Designing a minibinder against a cyanobacterial N-acetyltransferase

The target, an N-acetyltransferase from Cyanophyceae: MKNLTIRVVKTEPELAAMLYQRWLVLRKPLGMPRGTESDRYDGNALHVIAVNLDPAVSASQSLLQPVIGSARLRELSPGVGSIAYVAVLPGFQHQGIGSALIQHLIELAKEQSFSQLRVMARASVIRFYQRFGFVARAETVNYLGTPHRFMDLNLNG

The starting binder, 87 residues long: SMKEFFKSLDKKSKEKFIDFIIKKGKKHKDDSELQKVLKKYLVKKLGMDKELASSVAEDLSWIVEQNSNDEKEARKTLKSLIFGLNV

In silico complex, binder last:
Amino acid sequence: MKNLTIRVVKTEPELAAMLYQRWLVLRKPLGMPRGTESDRYDGNALHVIAVNLDPAVSASQSLLQPVIGSARLRELSPGVGSIAYVAVLPGFQHQGIGSALIQHLIELAKEQSFSQLRVMARASVIRFYQRFGFVARAETVNYLGTPHRFMDLNLNG
Amino acid sequence: SMKEFFKSLDKKSKEKFIDFIIKKGKKHKDDSELQKVLKKYLVKKLGMDKELASSVAEDLSWIVEQNSNDEKEARKTLKSLIFGLNV
């Protein structure tokens, strides 16, 4: 992906753009209205976004950057980080954007001195997380109408 | 395992625990405090091993977190985990 930038959300306009993209990918296809994409923990979390900044477009349209992908990292318990809301726009999937988001979150988790990361992944994408070393638990949990499994990544090393 | 543990409980105990999780999830905004309360219930009321209870409390806290604005979905997800029901 040329001109792909992964960065932490730092402004209210960026947060709003990220939440809209999260809804488009994770909630709108389920028939769920705006507001269902957020929770009470968004205010105390690290949010990362993926943007495709064409230099020609960036120079003339800097205030409204389309969010292609997003993900969230927050502390679940002492030393344990939770990854949630991993979302890539359908037209940009399978181009390494999800991998770049997860790799960036792993780097941030190490900077926060987390020893473990946790995600609850749809059963259909377990292999994606396994490539980063996440290990799936045996139990299946039905969430939002589809099977999910908790997965853990040990960061000690 | 967590699945074997919950399978050994009667229906009423599971339903009471789900109600307890939902009630405490609304009351305790701090994940660490919620996990302590859930772990205590798992160990003292239900007889779960302390090590397993710590891990299970983290899983339950995650479900409450993701559904803080949707109690109906929270209950469905908790039922799936605790009863092992397919949806």
């Amino acid at each position: 992906m040329k001109n792909l930038t992964i960065r932490v959300v730092k402004t209210e306009p960026e947060l709003a753009a990220m939440l809209y993209q999260r809804w488009l990918v994770l909630r709108k296809p389920l028939g769920m209205p705006r507001g269902t994409e957020s929770d009470r923990y968004d205010g105390n979390a690290l949010h990362v976004i993926a943007v495709n900044l064409d230099p020609a477009v960036s120079a003339s349209q800097s205030l409204l950057q389309p969010v292609i992908g997003s993900a969230r990292l927050r502390e679940l318990s002492p030393g344990v980080g939770s990854i949630a809301y991993v979302a890539v726009l359908p037209g940009f999937q399978h181009q390494g954007i999800g991998s770049a988001l997860i790799q960036h979150l792993i780097e941030l988790a190490k900077e926060q001195s987390f020893s473990q990361l946790r995600v609850m992944a749809r059963a259909s994408v377990i292999r994606f997380y396994q490539r980063f070393g996440f290990v799936a638990r045996a139990e299946t949990v039905n969430y939002l109408g589809t099977p999910h499994r908790f997965m853990d990544l040990n960061l000690n090393g | 395992s967590m699945k074997e543990f919950f399978k050994s409980l009667d229906k009423k105990s599971k339903e009471k625990f789900i109600d307890f999780i939902i009630k405490k999830g609304k009351k305790h905004k701090d994940d660490s405090e919620l996990q302590k309360v859930l772990k205590k219930y798992l160990v003292k009321k239900l007889g779960m091993d302390k090590e397993l209870a710590s891990s299970v409390a983290e899983d339950l806290s995650w479900i409450v977190e993701q559904n803080s604005n949707d109690e109906k979905e929270a209950r469905k997800t908790l039922k799936s985990l605790i009863f092992g029901l397919n949806v």

The site spans several target strands and their neighbouring loops. It offers positive charges (Arg40, Arg72, Arg74, Arg118, Arg137) alongside nonpolar and aromatic side chains (Tyr41, Leu76, Met120, Val141, Tyr143, Phe150). Every structure and outcome here is a computed prediction, and none has been measured. Each variant is built on the template, meaning the best design so far.

1. What happens when the binder takes p.Gly25Ala in helix 2 and p.Leu85Met in its tail? Predicted binding is unchanged, and the template stays. Position 25 keeps its backbone hydrogen bond to target Arg40. Position 85 loses its bond to target Asn142, while binder Gln66 and Asn67 gain contacts with target Tyr143, perhaps compensating.

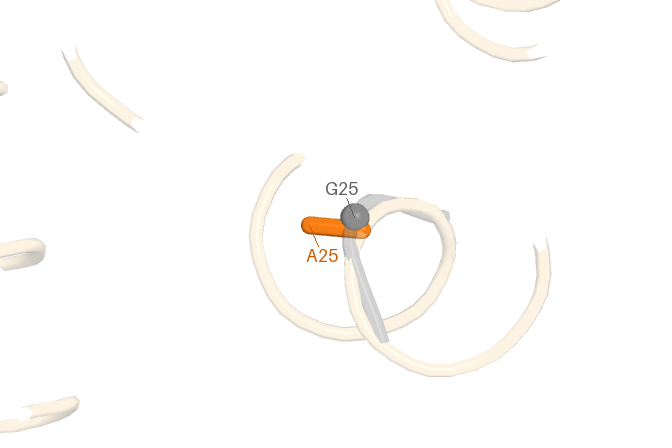
The p.Gly25Ala substitution, with no target residue near enough to draw; close-ups show old side chains in gray, new ones in orange and target residues in blue. Here and below, any dashes link polar atoms that lie close in one sampled model; the text follows the consensus of the predictions, so the two can differ.

2. Does p.Ser55Thr in helix 4 make a difference? Predicted affinity increases, and this variant becomes the template. Both side chains only graze target Arg118 and Arg137. Elsewhere, binder Met2 gains a backbone hydrogen bond to target Glu139, and binder Trp62 loses its bond to target Ser82. These contacts do not clearly explain the gain.

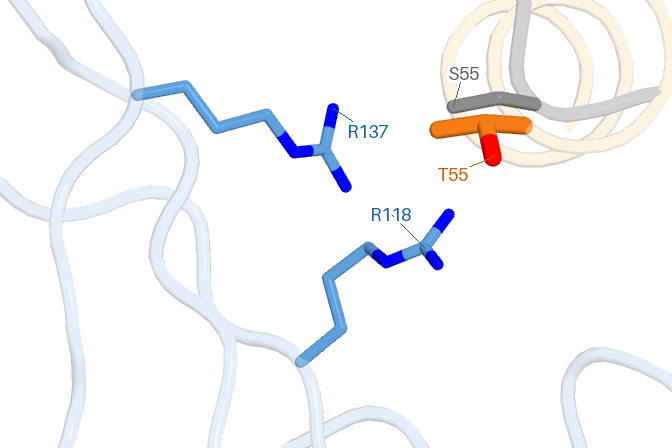
The p.Ser55Thr substitution with target Arg118 and Arg137.

3. How does the tail respond to p.Leu85Ser? The substitution is predicted to be neutral and is not kept. The backbone hydrogen bond to target Asn142 gives way to faint contact with that residue and Thr140. As with methionine here, the bond seems dispensable.

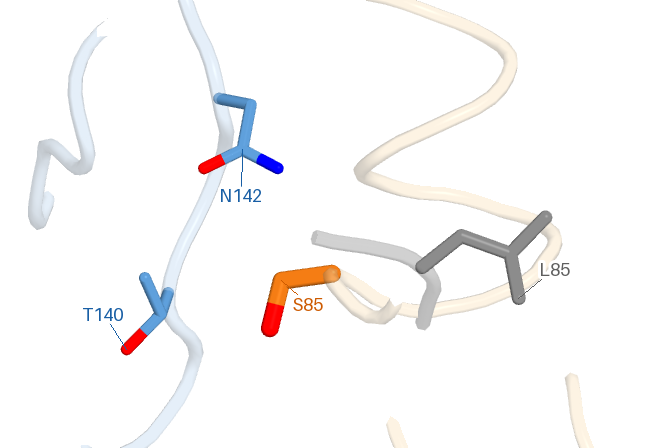
The p.Leu85Ser substitution with target Thr140 and Asn142.

4. What follows from pairing p.Lys29Met in a loop with p.Thr77Leu in helix 5? The variant is far less likely to bind, by the model, and is dropped. In the template, Lys29 lies against target Arg40 despite their like charges and makes a backbone hydrogen bond to target Tyr41, while Thr77 rests on target Tyr143. The variant cannot be placed reliably on the target, so its contacts are unknown, and neither substitution can be blamed alone.

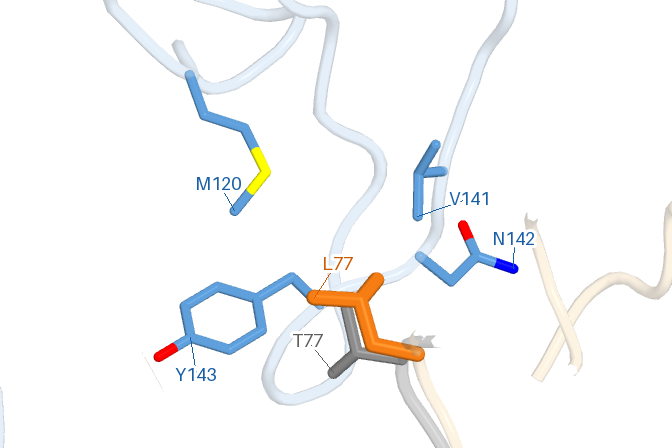
The p.Thr77Leu substitution with target Met120, Val141, Asn142 and Tyr143.

5. What does p.Ser61Asn do in helix 4? Predicted binding is reduced, so serine stays. Serine skims target Leu76, and the larger amide adds only marginal contact with target Tyr41, while binder Met2 loses its hold on target Glu139. The extra bulk may shift the binder, though the local contacts do not establish this.

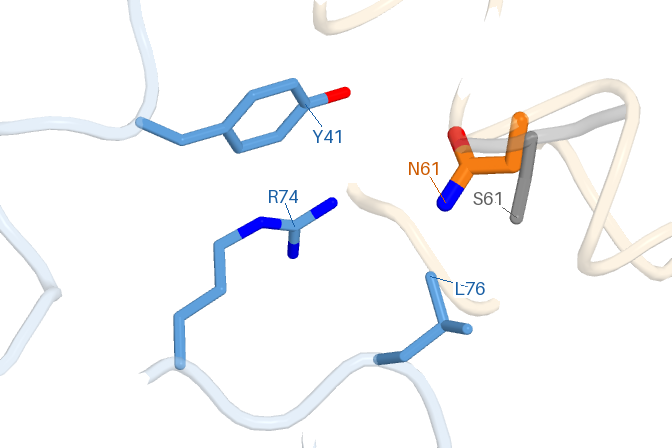
The p.Ser61Asn substitution with target Tyr41, Arg74 and Leu76.

6. What comes of lengthening an acid in helix 3 with p.Asp31Glu? The predicted effect is positive, giving a new template. Glutamate keeps the salt bridge to target Arg74 and the packing against target Tyr41, though the hydrogen bond to that tyrosine goes. Binder Gly25 and Ser68 also lose contacts with target Arg40. The longer side chain may reach Arg74 more comfortably, but no added contact accounts for the result.

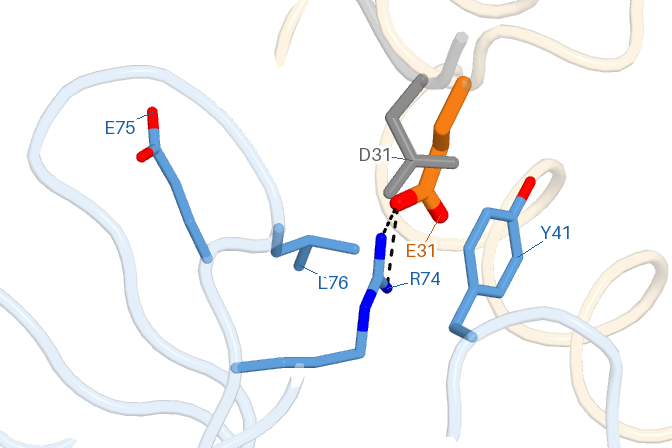
The p.Asp31Glu substitution with target Tyr41, Arg74, Glu75 and Leu76.

7. How do p.Asn69Phe, in the loop after helix 4, and p.Val87Phe, at the C terminus, fare together? Predicted binding is improved, and both enter the template. Asn69 hardly reaches target Gly35 and Ser38, whereas Phe69 lies against target Met32. Phe87 extends valine's contact with target Asn142 to Gly145, Thr146 and Pro147. The rings plausibly bury more of the target's loops, although this variant cannot divide the credit.

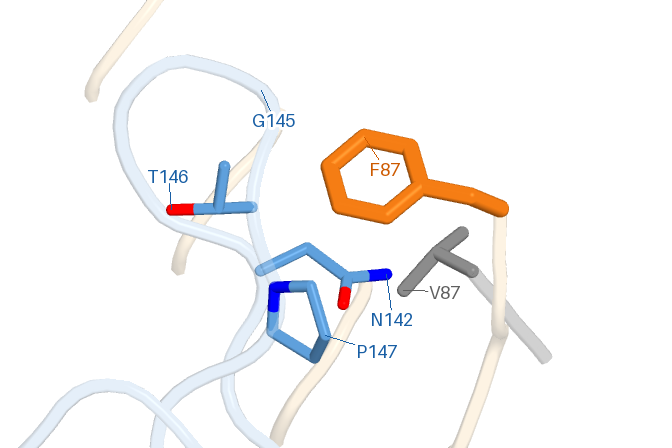
The p.Val87Phe substitution with target Asn142, Gly145, Thr146 and Pro147.

8. What if p.Gln35Met in helix 3 accompanies p.Phe87Leu? Predicted affinity decreases sharply, and neither is kept. Methionine touches target Leu76 but cannot donate glutamine's hydrogen bond to its backbone. Leucine only brushes target Asn142 and Pro147, where the ring lay along the loop. Either loss could matter, as could the reduced packing of binder Trp62.

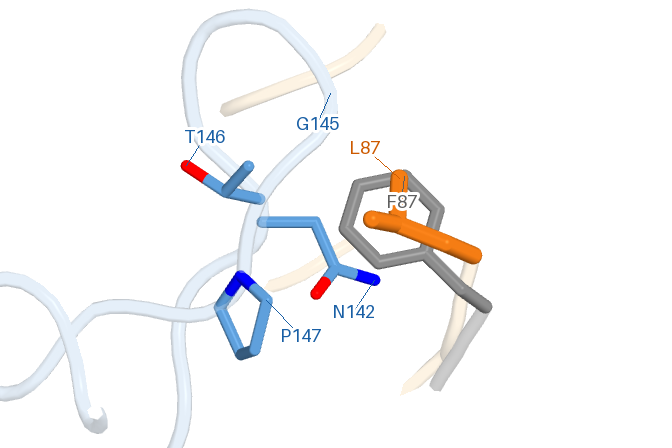
The p.Phe87Leu substitution with target Asn142, Gly145, Thr146 and Pro147.

9. What is the effect of p.Trp62Met in helix 4? Predicted binding is about the same, so tryptophan remains. Methionine retains contact with target Leu76, Arg118, Val119 and Phe150 while giving up Ser82 and Met120. A flexible nonpolar chain apparently covers enough of this patch, and new salt bridges from binder Glu65 to target Arg72 and Arg74 may help.

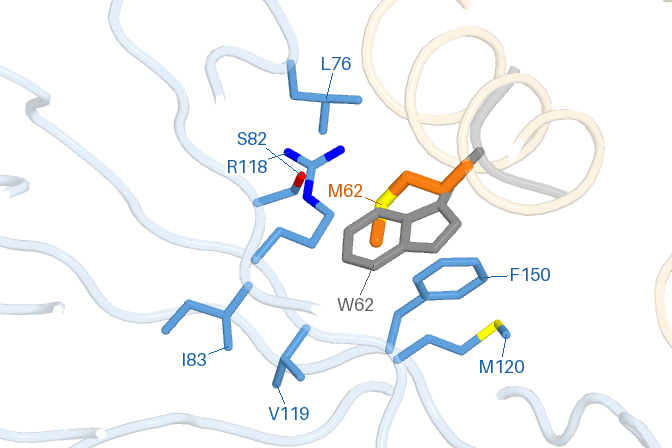
The p.Trp62Met substitution with target Leu76, Ser82, Arg118, Val119, Met120 and Phe150.

10. How does p.Glu65Gly, further along helix 4, turn out? It is predicted to be beneficial and joins the template. Glutamate's salt bridge to target Arg40 and packing against Tyr41 give way to glancing contact. However, binder Glu31 and the Ser61 backbone now hydrogen bond to target Tyr41, and the binder's Gly25 backbone to target Arg40. Glycine usually costs helix stability, but here removing the side chain may let this target loop settle against the binder.

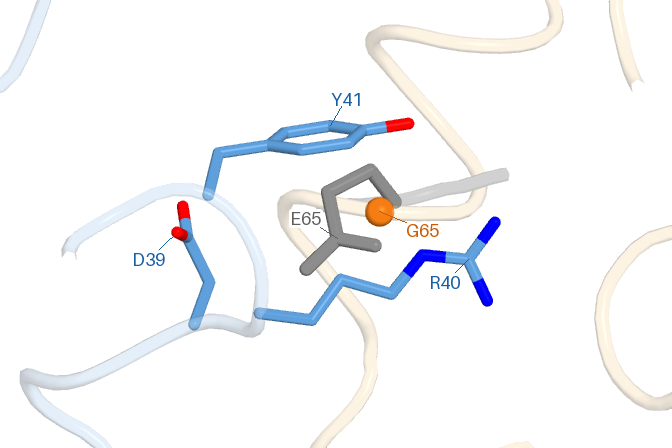
The p.Glu65Gly substitution with target Asp39, Arg40 and Tyr41.

11. Does p.Lys3Tyr in helix 1 alter the picture? The predicted effect is neutral, and lysine stays. Tyrosine adds packing against target Glu139 to no evident advantage, while the backbone hydrogen bond to that residue persists.

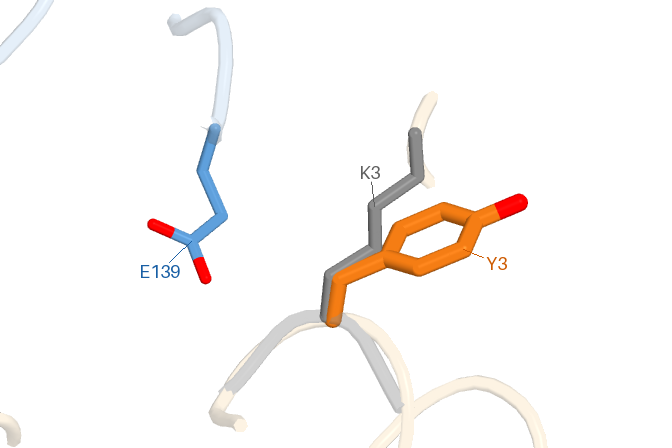
The p.Lys3Tyr substitution with target Glu139.

12. What about p.Gly25Thr in helix 2? Predicted affinity holds steady, and so does the template. Like alanine earlier, threonine preserves the backbone hydrogen bond to target Arg40, suggesting that this contact does not require glycine.

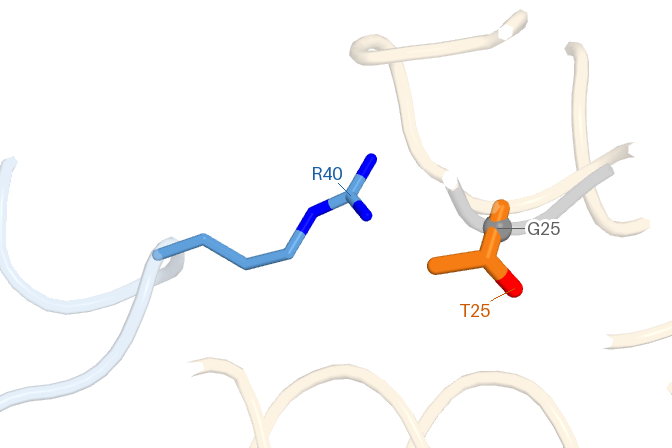
The p.Gly25Thr substitution with target Arg40.

13. What does reversing a charge with p.Lys3Glu do? Predicted binding is unchanged, and the substitution is left behind. The new acid lies against target Glu139, a like charge, yet the backbone hydrogen bond survives. With lysine, tyrosine and glutamate faring alike, the side chain seems to matter little.

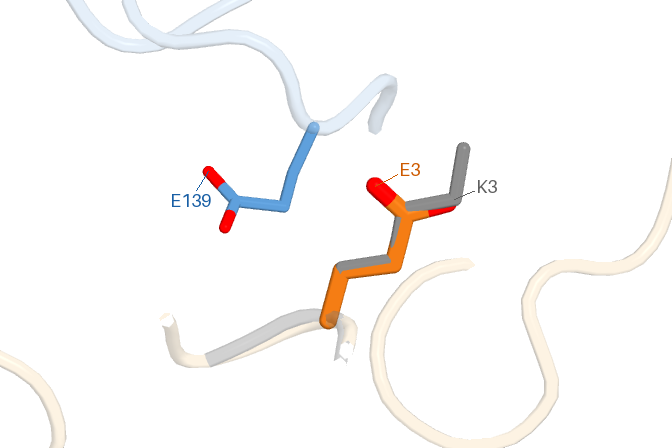
The p.Lys3Glu substitution with target Glu139.

14. How does helix 4 respond to p.Trp62Tyr with p.Ile63Phe? The pair is predicted to be strongly deleterious and is discarded. Tyr62 keeps target Met120 and Phe150 but loses Leu76, Ser82, Arg118 and Val119. Phe63 reaches beyond isoleucine's partner, target Phe150, to Met120, Val141 and Tyr143, while binder Gln66 loses packing against target Tyr85 and Tyr143. The new rings may unseat the helix, but their separate effects are unknown.

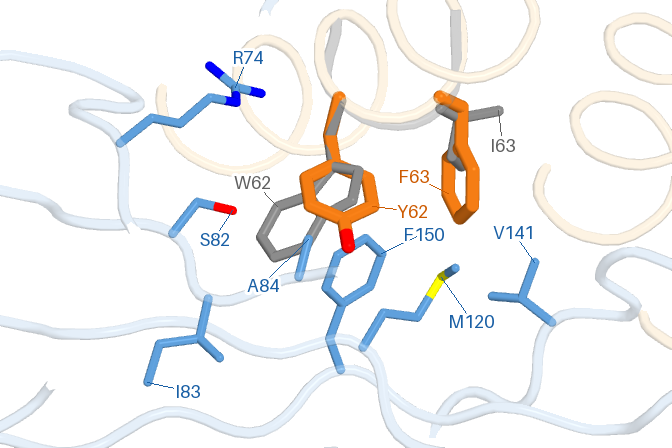
The p.Trp62Tyr and p.Ile63Phe substitutions with target Arg74, Ser82, Met120, Val141 and Phe150.

15. What results from combining p.Ser61Asp and p.Phe69Tyr? Predicted binding is greatly reduced, and the template stands. Asp61 keeps the backbone bond to target Tyr41, adding a side-chain bond to it and salt bridges to target Arg40 and Arg74. Tyr69 meets target Met32 and Thr36 just as phenylalanine does. Meanwhile, binder Glu31 loses its hydrogen bond to target Tyr41, and binder Trp62 and Ile63 part from target Leu76 and Phe150, respectively. The asparagine result hints at crowding around position 61, though aspartate is not tested alone.

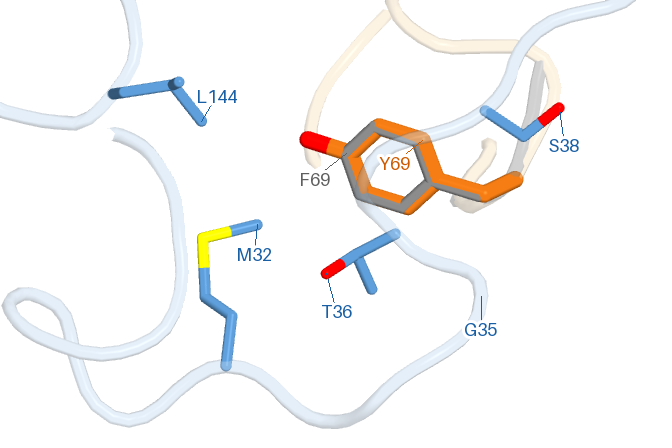
The p.Phe69Tyr substitution with target Met32, Gly35, Thr36, Ser38 and Leu144.

16. Where does p.Phe69His lead? The variant is about as likely to bind, by the model, and phenylalanine stays. Histidine lets go of target Met32 and Thr36 and finds no lasting partner, while binder Asn67 and Glu73 gain contacts with target Tyr143. Packing at position 69 thus seems replaceable, which indirectly points to Phe87 in the earlier paired gain.

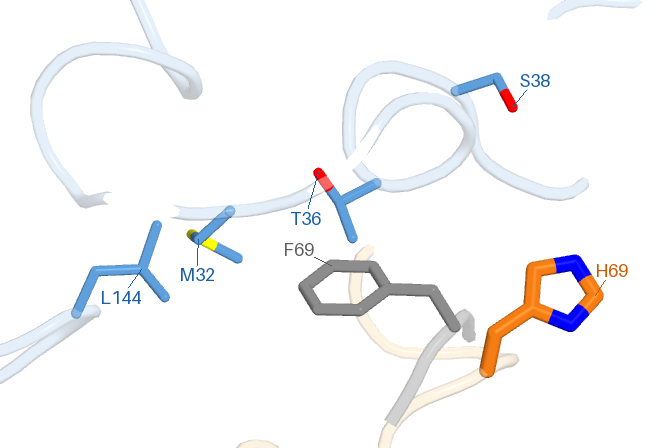
The p.Phe69His substitution with target Met32, Thr36, Ser38 and Leu144.

The best design is variant 10, which carries p.Asp31Glu, p.Ser55Thr, p.Glu65Gly, p.Asn69Phe and p.Val87Phe. Its predicted binding is greatly improved over the start, and its interface is modelled with confidence.

Its sequence: SMKEFFKSLDKKSKEKFIDFIIKKGKKHKDESELQKVLKKYLVKKLGMDKELASTVAEDLSWIVGQNSFDEKEARKTLKSLIFGLNF

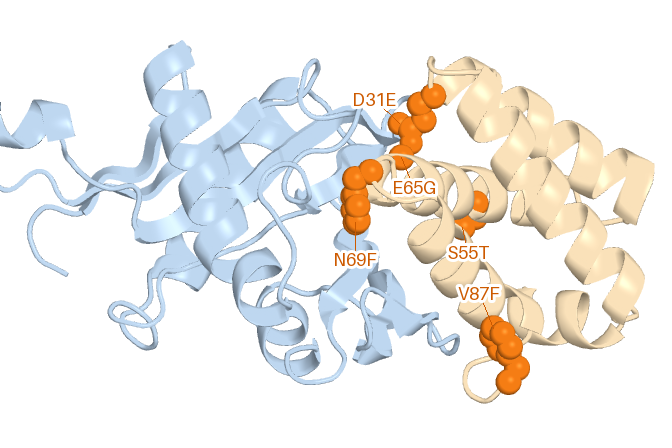
The final complex, with the target in pale blue, the binder in pale orange and side chains that differ from the start as orange spheres.

Against this target, the predictions favor a nonpolar centre bordered by acids. Binder Trp62 and Ile63 cover the patch around target Phe150, with methionine tolerated at 62. Binder Glu58 and Asp59 pair with target Arg118, and Asp59 also with Arg137, although neither acid is varied here. At binder position 31, glutamate is preferred to aspartate opposite target Arg74. Binder Gln35 and Ser80 hydrogen bond to the target backbone, while binder Gln66, Asn67 and Thr77 gather around target Tyr143.

The predictions also favor threonine at binder position 55 and small residues, serine at 61 and glycine at 65, facing target Tyr41. Phenylalanine at 87 appears worth keeping, though it is never changed alone and is not among the final complex's main contacts. Binder positions 3, 25 and 85 are permissive. The model disfavors asparagine at 61 and the paired substitutions tried at 29 and 77, 35 and 87, 62 and 63, and 61 and 69. That last pair suggests that new salt bridges are a poor trade when they come with lost packing at the centre.